# Redesigning a minibinder against ribosomal protein uL18

Our target was uL18, a protein of the large ribosomal subunit, from a Candidatus Woesearchaeota archaeon. We began with a helical minibinder of 77 residues.

Target sequence: MKKTRLSYSRKIKGKTNYKKRLELLKSRKNRLVIRRTNKYIIIQIVSYESDGDKILASVNSKELKKLGWKNSCKNISASYLTGLLLGKKAEDKKLKEAILDLGLQTHIKGSSLYSALKGVVDSGFKVPVSKKVFPPTDRIEGKHISEKISKEFEGLKNKILK

Starting binder: SEKYRERIKKEMKILFEAFKVTVEALKTPDQAEGTYNLFLRNLRKLAKMGDLENSEEFKKIEEKMYEIFEEKYKELQ

Co-folded model of the target and the binder:
């Protein structure tokens, strides 16, 4: 333990110049924030600013109701559709990429989180994430629940992409 | 409370898993630096919220995040 501990400590300390360099070279990349309320999924693109972050684009899954969505606004299907909608708004604002930012307390299930992220990526908005974490397409489309839900999903997806 | 502290530990694990899958997809050293700084900041804030800055869980995750970042950064240079 002690020798292994010292080895890690020396390795980390030997990279101290590296951490100072990181602080001096801070990236000002936009962040993709995904969070959940009791009923909704909220996805935002946020800029880094020295005096406070700015929200560049925002979508609440509540907006899916206005487009005709009649199911839960926080399930896997709604999360995906919200991600698509965010990406379309980002395209209108000429926003192209961001890094995922989970904030401090996500309260979002992994499948809903990565379904939302898949929706954003499928829209053409670039977020670095391994594709292996995305839920199966059948689950996203609601086929595991019913054909009625799957058709509602496809109709809304086409409406968003139009 | 101990329930709150356990919740924060779960959040730190969720954050770490997201870090790993994000790093796998990075293409540039600049992305690696930005990603590491963002996730480390969030991890440290979580640990502070749960009074876990000296915990085994936090220290292990912090060390693993640095190792993963260092390896990716070298790969991308």
């Amino acid at each position: 333990m002690k020798k292994t501990r010292l080895s890690y400590s020396r390795k980390i300390k030997g990279k101290t110049n590296y951490k100072k360099r990181l602080e001096l070279l801070k990236s000002r990349k936009n962040r993709l924030v995904i969070r959940r309320t009791n009923k909704y999924i909220i996805i935002q693109i946020v800029s880094y600013e020295s005096d406070g972050d700015k929200i560049l684009a925002s979508v609440n899954s509540k907006e899916l109701k206005k487009l005709g969505w009649k199911n839960s606004c926080k399930n896997i299907s709604a999360s995906y559709l919200t991600g698509l909608l965010l990406g379309k708004k980002a395209e209108d604002k000429k926003l192209k990429e961001a890094i995922l930012d989970l904030g401090l307390q996500t309260h979002i299930k992994g499948s809903s989180l990565y379904s939302a992220l898949k929706g954003v990526v499928d829209s053409g908005f670039k977020v670095p994430v391994s594709k292996k974490v995305f839920p199966p397409t059948d689950r996203i489309e609601g086929k595991h629940i019913s054909e009625k839900i799957s058709k509602e999903f496809e109709g809304l997806k086409n409406k968003i992409l139009k | 409370s101990e329930k709150y502290r356990e919740r924060i530990k779960k959040e730190m694990k969720i954050l770490f898993e997201a870090f790993k899958v994000t790093v796998e997809a990075l293409k540039t050293p600049d992305q690696a630096e930005g990603t590491y700084n963002l996730f480390l900041r969030n991890l440290r804030k979580l640990a502070k919220m749960g009074d876990l800055e000296n915990s085994e869980e936090f220290k292990k995750i912090e060390e693993k995040m640095y190792e993963i970042f260092e390896e990716k950064y070298k790969e991308l240079q």

The site on the target included a strand and loop running from Ile99 to Ile108, a patch from Pro128 to Val133, and helices and loops near the N-terminus. Every structure and outcome here was computed, and none was confirmed by experiment. Each design was built on the best one so far, which we'll call the working design.

## 1. T35M

Let's begin in the binder's second helix, where Thr35 just grazed the target's Ile99. With T35M, the predicted binding outlook was strongly negative.

Methionine still only grazed Ile99, and the binder's Thr22 and Leu38 even gained contacts. The contacts didn't explain the loss.

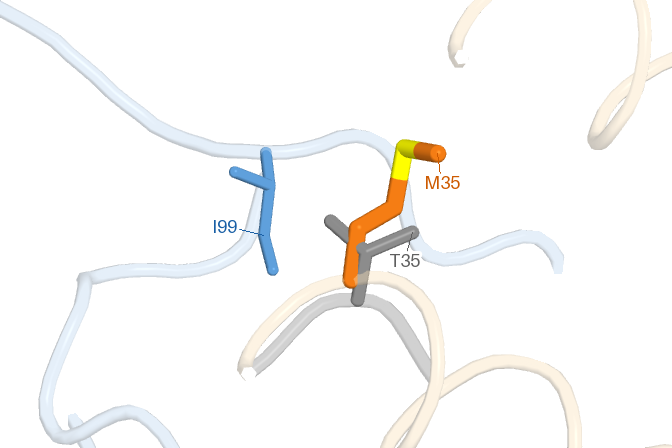
T35M beside the target's Ile99, with the old side chain in gray, the new one in orange and target residues in blue. The close-ups each come from a single predicted structure, whose polar contacts are dashed; some don't hold up in repeat predictions, and the text doesn't count them.

## 2. R7L and R44K

The binder's Arg7, in the first helix, rested against the target's His107, while Arg44, in the second, had no steady partner. This variant's predicted engagement with the target faded sharply.

No reliable bound structure emerged. Leucine may have suited that polar neighborhood poorly, but we couldn't separate the two changes.

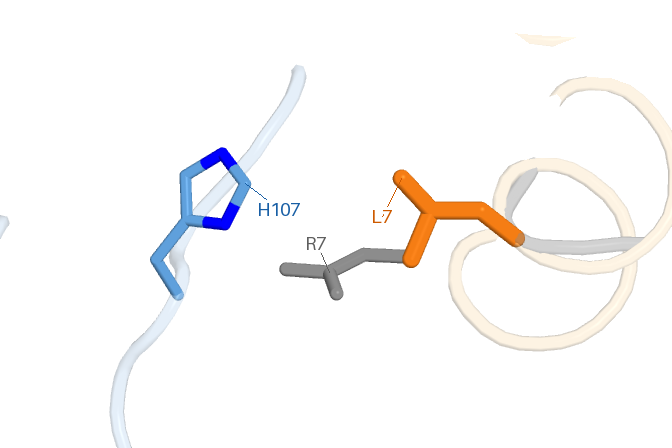
R7L near the target's His107, with the variant laid onto the earlier design's pose.

## 3. E6K and T22S

In the binder's first helix, Glu6 made no lasting contact, and Thr22 lay against the target's Pro128. With both changes included, the binder was predicted to fall far short of the working design.

Its placement became uncertain. Serine lacks threonine's methyl group, which may have mattered beside the proline, although the charge reversal could also have been responsible.

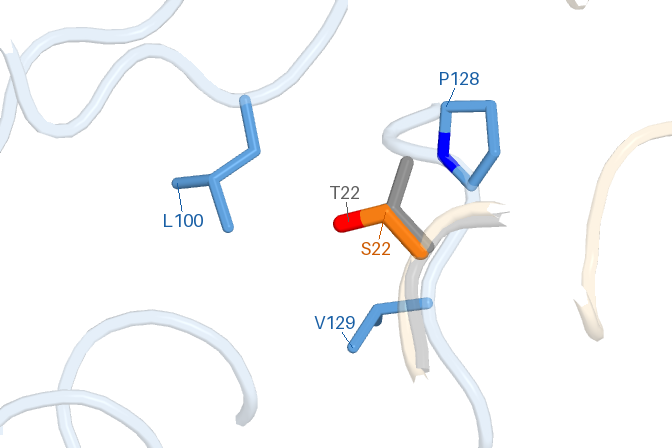
T22S with the target's Leu100, Pro128 and Val129.

## 4. A18I

The binder's Ala18, midway along the first helix, touched the target's Leu102. The predicted outlook for A18I was negative.

Isoleucine kept that contact and reached the target's Leu113, but the binder shifted. Its Val21 and Glu24 lost their hydrogen bonds to the target's Ser130, and gains along the second helix apparently didn't compensate. The extra bulk probably unseated the first helix.

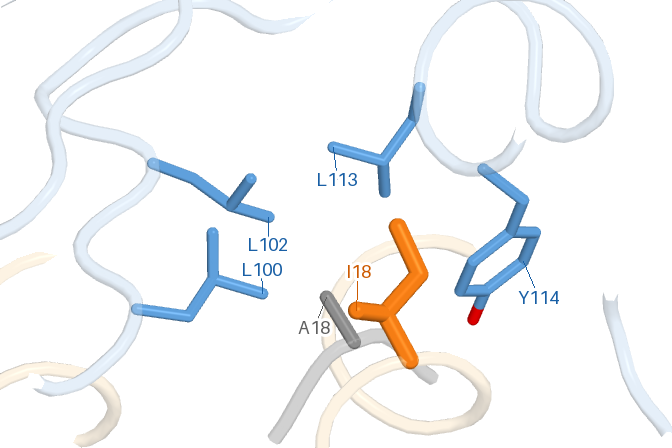
A18I among the target's Leu100, Leu102, Leu113 and Tyr114.

## 5. R7Y

Here the binder's Arg7, lying against the target's His107, was changed alone. Predicted engagement weakened with R7Y.

Yet tyrosine both packed against His107 and hydrogen-bonded to it. That looked attractive, and the contacts offered no explanation for the decline.

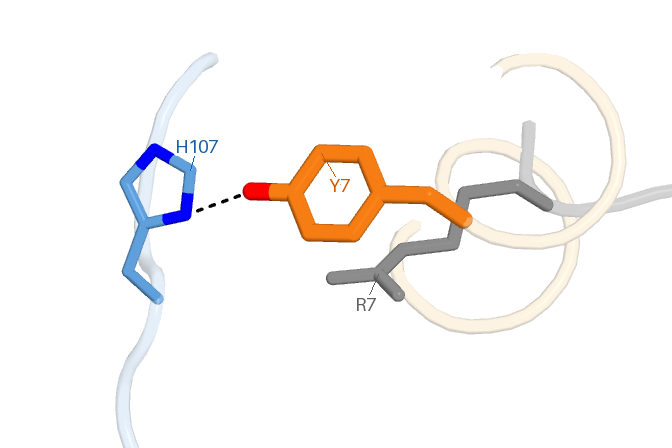
R7Y beside the target's His107.

## 6. V21A and N37Y

The binder's Val21 touched the target's Tyr114 and Val133 and formed a backbone-to-backbone hydrogen bond with Ser130. Asn37, in the binder's second helix, had no regular partner. With this pair, the binder was predicted to outbind the working design, and so replaced it.

The pose shifted. Ala21 gave up Tyr114 but kept the other contacts, while Tyr37 reached the target's Leu24. A smaller residue may have let the first helix settle, or the new ring may have added useful packing. Neither change could take sole credit.

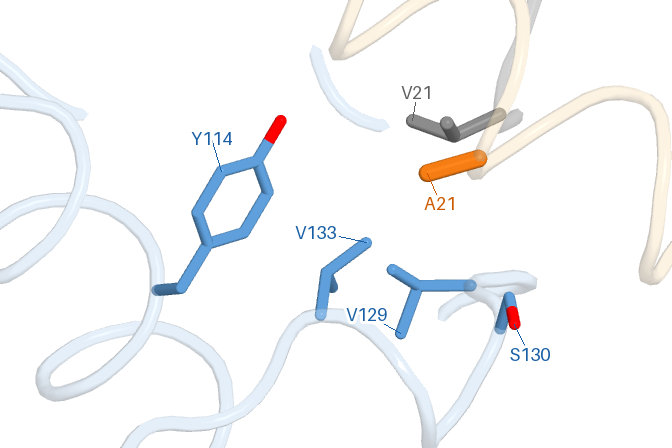
V21A with the target's Tyr114, Val129, Ser130 and Val133.

## 7. A21I

The binder's new Ala21 touched the target's Val133 and held the backbone bond to Ser130. For A21I, the computed outlook was strongly negative.

Isoleucine kept both and added the target's Tyr114 and Val129. However, the binder moved, and its Leu15 lost the target's Leu102. This suggested that bulk here bought local contacts at the expense of the whole helix's fit.

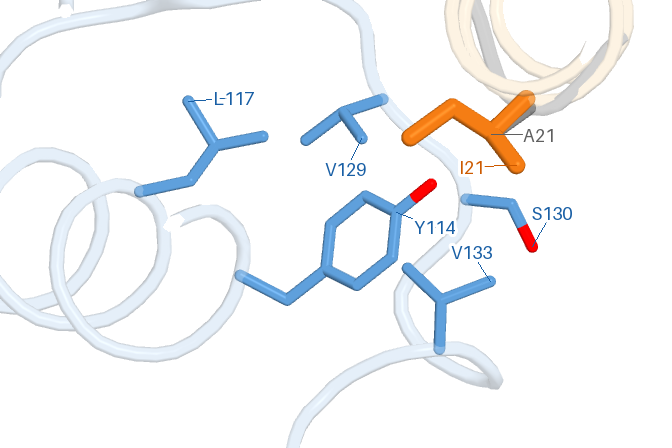
A21I among the target's Tyr114, Leu117, Val129, Ser130 and Val133.

## 8. A25I

At the end of the binder's first helix, Ala25 sat against the target's Pro128 and Val129. The A25I variant's predicted engagement fell steeply.

It had no dependable pose. Alanine probably lay too close to this stretch of target to leave room for a branched side chain.

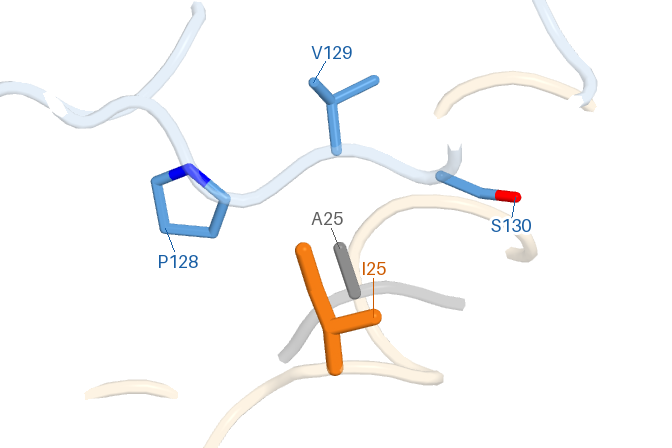
A25I beside the target's Pro128, Val129 and Ser130.

## 9. A21I and T22Q

The binder's Ala21 met the target's Ser130 and Val133, while Thr22 now only brushed Leu100, Pro128 and Val129. Carrying both changes, the binder was expected to underperform the working design by a wide margin.

Gln22 packed against the target's Leu100 and hydrogen-bonded to its backbone, but Ile21 barely reached its partners. In the shifted pose, the binder's Leu15 lost Leu102 and its Glu24 lost Ser130, despite gains elsewhere. Since A21I had done badly alone, we could say only that glutamine didn't rescue it.

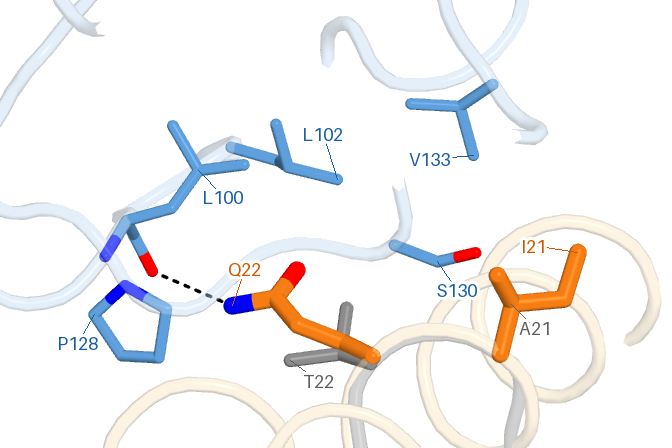
A21I and T22Q near the target's Leu100, Leu102, Pro128, Ser130 and Val133, with the old binder laid onto the new pose.

## 10. T22L

Next, the binder's Thr22, with its light contacts to the target's Leu100, Pro128 and Val129, was changed by itself. The predicted outlook for T22L was very poor.

No convincing pose was found, even though leucine matched the hydrophobic surroundings. Threonine's compact, branched shape may have been what fitted, which would agree with the less conclusive serine and glutamine designs.

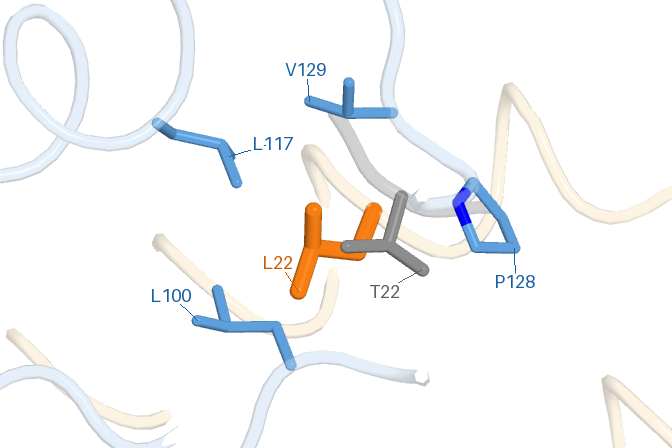
T22L with the target's Leu100, Leu117, Pro128 and Val129.

## 11. R7N and Y66D

The binder's Arg7 now skimmed the target's Thr106 and His107, and Tyr66, in the third helix, had no steady contact. This variant's predicted engagement remained about level, and we kept the working design.

Asn7 had no stable partner. Asp66 formed a salt bridge with the target's Lys13, and the binder's Glu70 hydrogen-bonded to the backbone of the target's Ser9. Gains and losses may have canceled, or all may have mattered little.

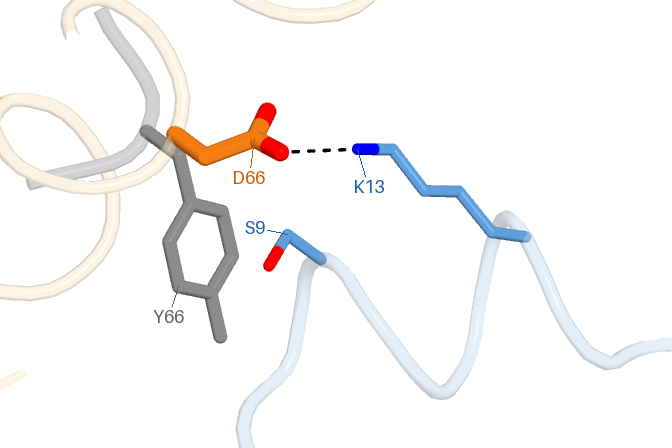
Y66D near the target's Ser9 and Lys13.

## 12. A25Y

We returned to the binder's Ala25, against the target's Pro128 and Val129. With A25Y included, the binder was predicted to trail the working design badly.

As with isoleucine, it couldn't be placed with confidence. Two differently shaped side chains now pointed to the same likely problem, a lack of room.

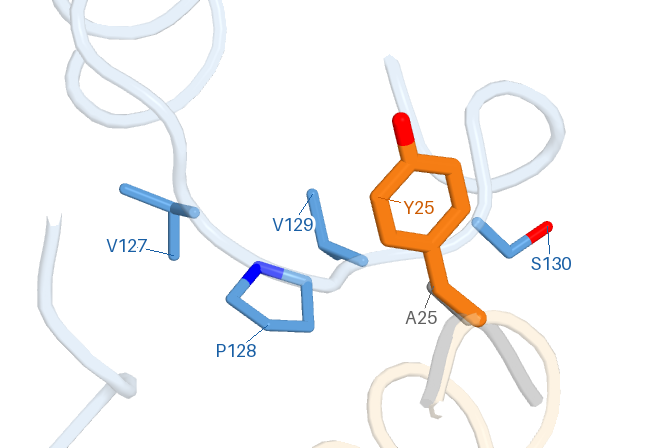
A25Y beside the target's Val127, Pro128, Val129 and Ser130.

## 13. E11Y

The binder's Glu11, in the first helix, touched the target's Gln105 and Thr106 and hydrogen-bonded to the backbone of His107. The predicted outlook for E11Y was positive, and this became the working design.

In an adjusted pose, tyrosine packed against the target's Leu104, Gln105, Thr106 and Ile108, and hydrogen-bonded to the backbone of Leu102 and Gln105. The binder's Arg7 also settled against Thr106. Why might tyrosine suit this loop? Its ring could cover the nonpolar side chains while its hydroxyl satisfied exposed backbone.

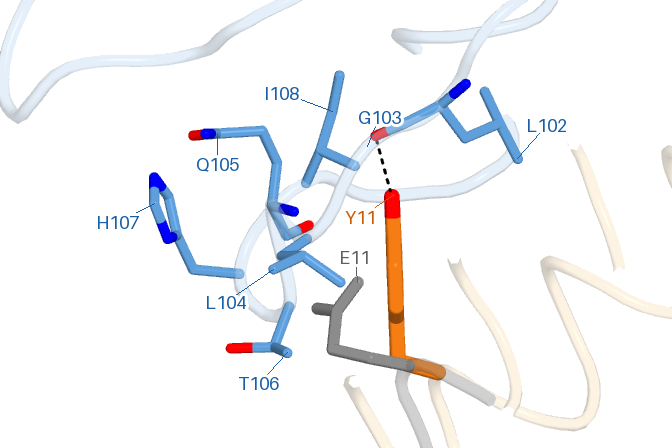
E11Y along the target's loop from Leu102 to Ile108.

## 14. L38I

In the binder's second helix, Leu38 lay against the target's Arg31 and Asp101. Predicted engagement intensified with L38I, and we carried the change forward.

Isoleucine kept both partners and added the target's Ile99, while a shift brought the binder's Thr22 against Pro128. Branching nearer the backbone probably fitted these strands better. Reaching Ile99 was unlikely to be the whole story, since Leu38 had done so in the T35M and A18I designs.

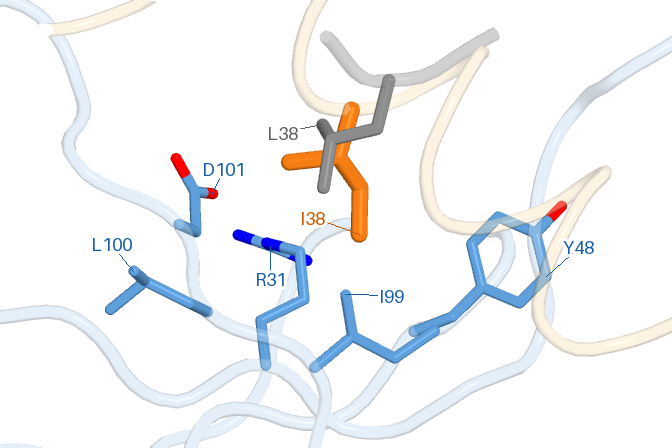
L38I with the target's Arg31, Ile99, Leu100 and Asp101.

## 15. A18L

The binder's Ala18 still rested on the target's Leu102. With A18L, the binder was predicted to underperform the working design.

Leucine touched the target's Leu100, Leu102, Leu113 and Tyr114, and the binder's Tyr11 gained packing against Leu102, so lost contacts weren't the explanation. As with isoleucine, though, the pose moved, suggesting that extra bulk kept the helix from its preferred seat.

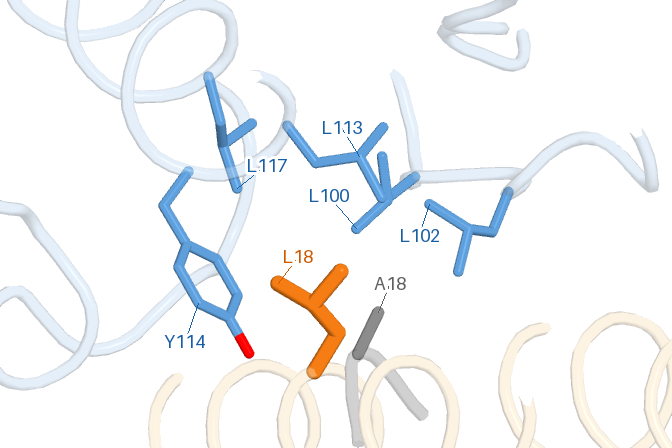
A18L among the target's Leu100, Leu102, Leu113, Tyr114 and Leu117.

## 16. D30E and Y36R

In the binder's second helix, Asp30 grazed the target's Lys29, and Tyr36 packed against the target's Tyr18 and Leu25. The pair's predicted outlook was neutral, so the working design stayed.

Glu30 brushed the target's Ser27 and Lys29, and Arg36 barely reached Leu24. As the pose shifted, the binder's Thr22, Glu33 and Tyr37 lost some packing, while its Ala18 gained a backbone hydrogen bond to the target's Tyr114 and its Ala21 met Val133. These trades may have balanced.

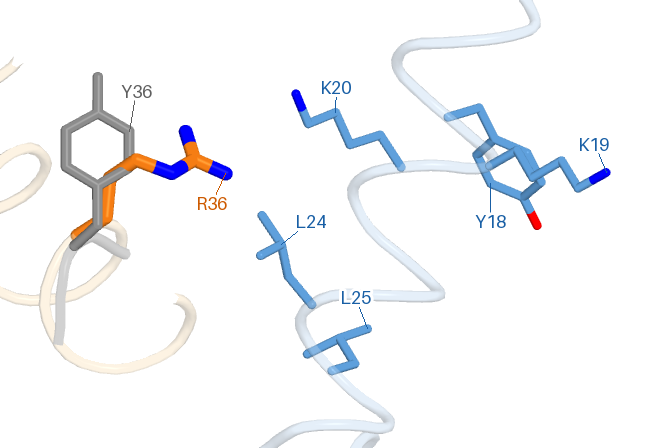
Y36R near the target's Tyr18, Lys19, Lys20, Leu24 and Leu25.

## What this target wants

The best was design 14, combining E11Y, V21A, N37Y and L38I. It was predicted to bind far better than the starting binder, with a confidently modelled interface.

Final binder: SEKYRERIKKYMKILFEAFKATVEALKTPDQAEGTYYIFLRNLRKLAKMGDLENSEEFKKIEEKMYEIFEEKYKELQ

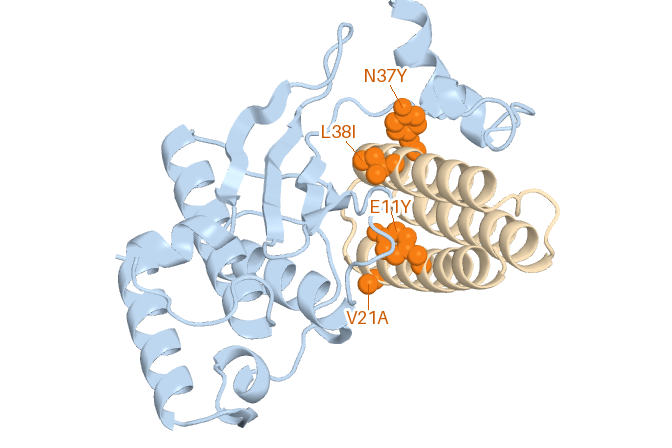
The final complex, with the target in pale blue, the binder in pale orange and side chains that differ from the start as orange spheres.

Along the binder's first helix, the predictions favored tyrosine at 11, where it could both pack and hydrogen-bond in the target's Leu102 to Ile108 loop. Beyond that they favored small residues: alanine at 18, 21 and 25 and threonine at 22, facing the target's Leu102 and Pro128 to Ser130. The binder's Leu15 on Leu102 and Glu24 on Ser130 accompanied that fit, though neither was varied.

On the second helix, they favored isoleucine at 38, against the target's Arg31, Ile99 and Asp101. Tyr37 covered the target's Leu22, Leu25 and Lys26, but was never tested alone. Also untested were the binder's Arg41 and Asn42, which made polar bonds to Asp101, and its Lys45, Leu46 and Met49, which packed against Leu104.

The predictions argued against methionine at binder position 35, tyrosine at 7, and above all larger side chains at 18, 21, 22 and 25. On this target, extra contacts often came with weaker predicted binding, probably because a close-fitting helix had to move to make room for them.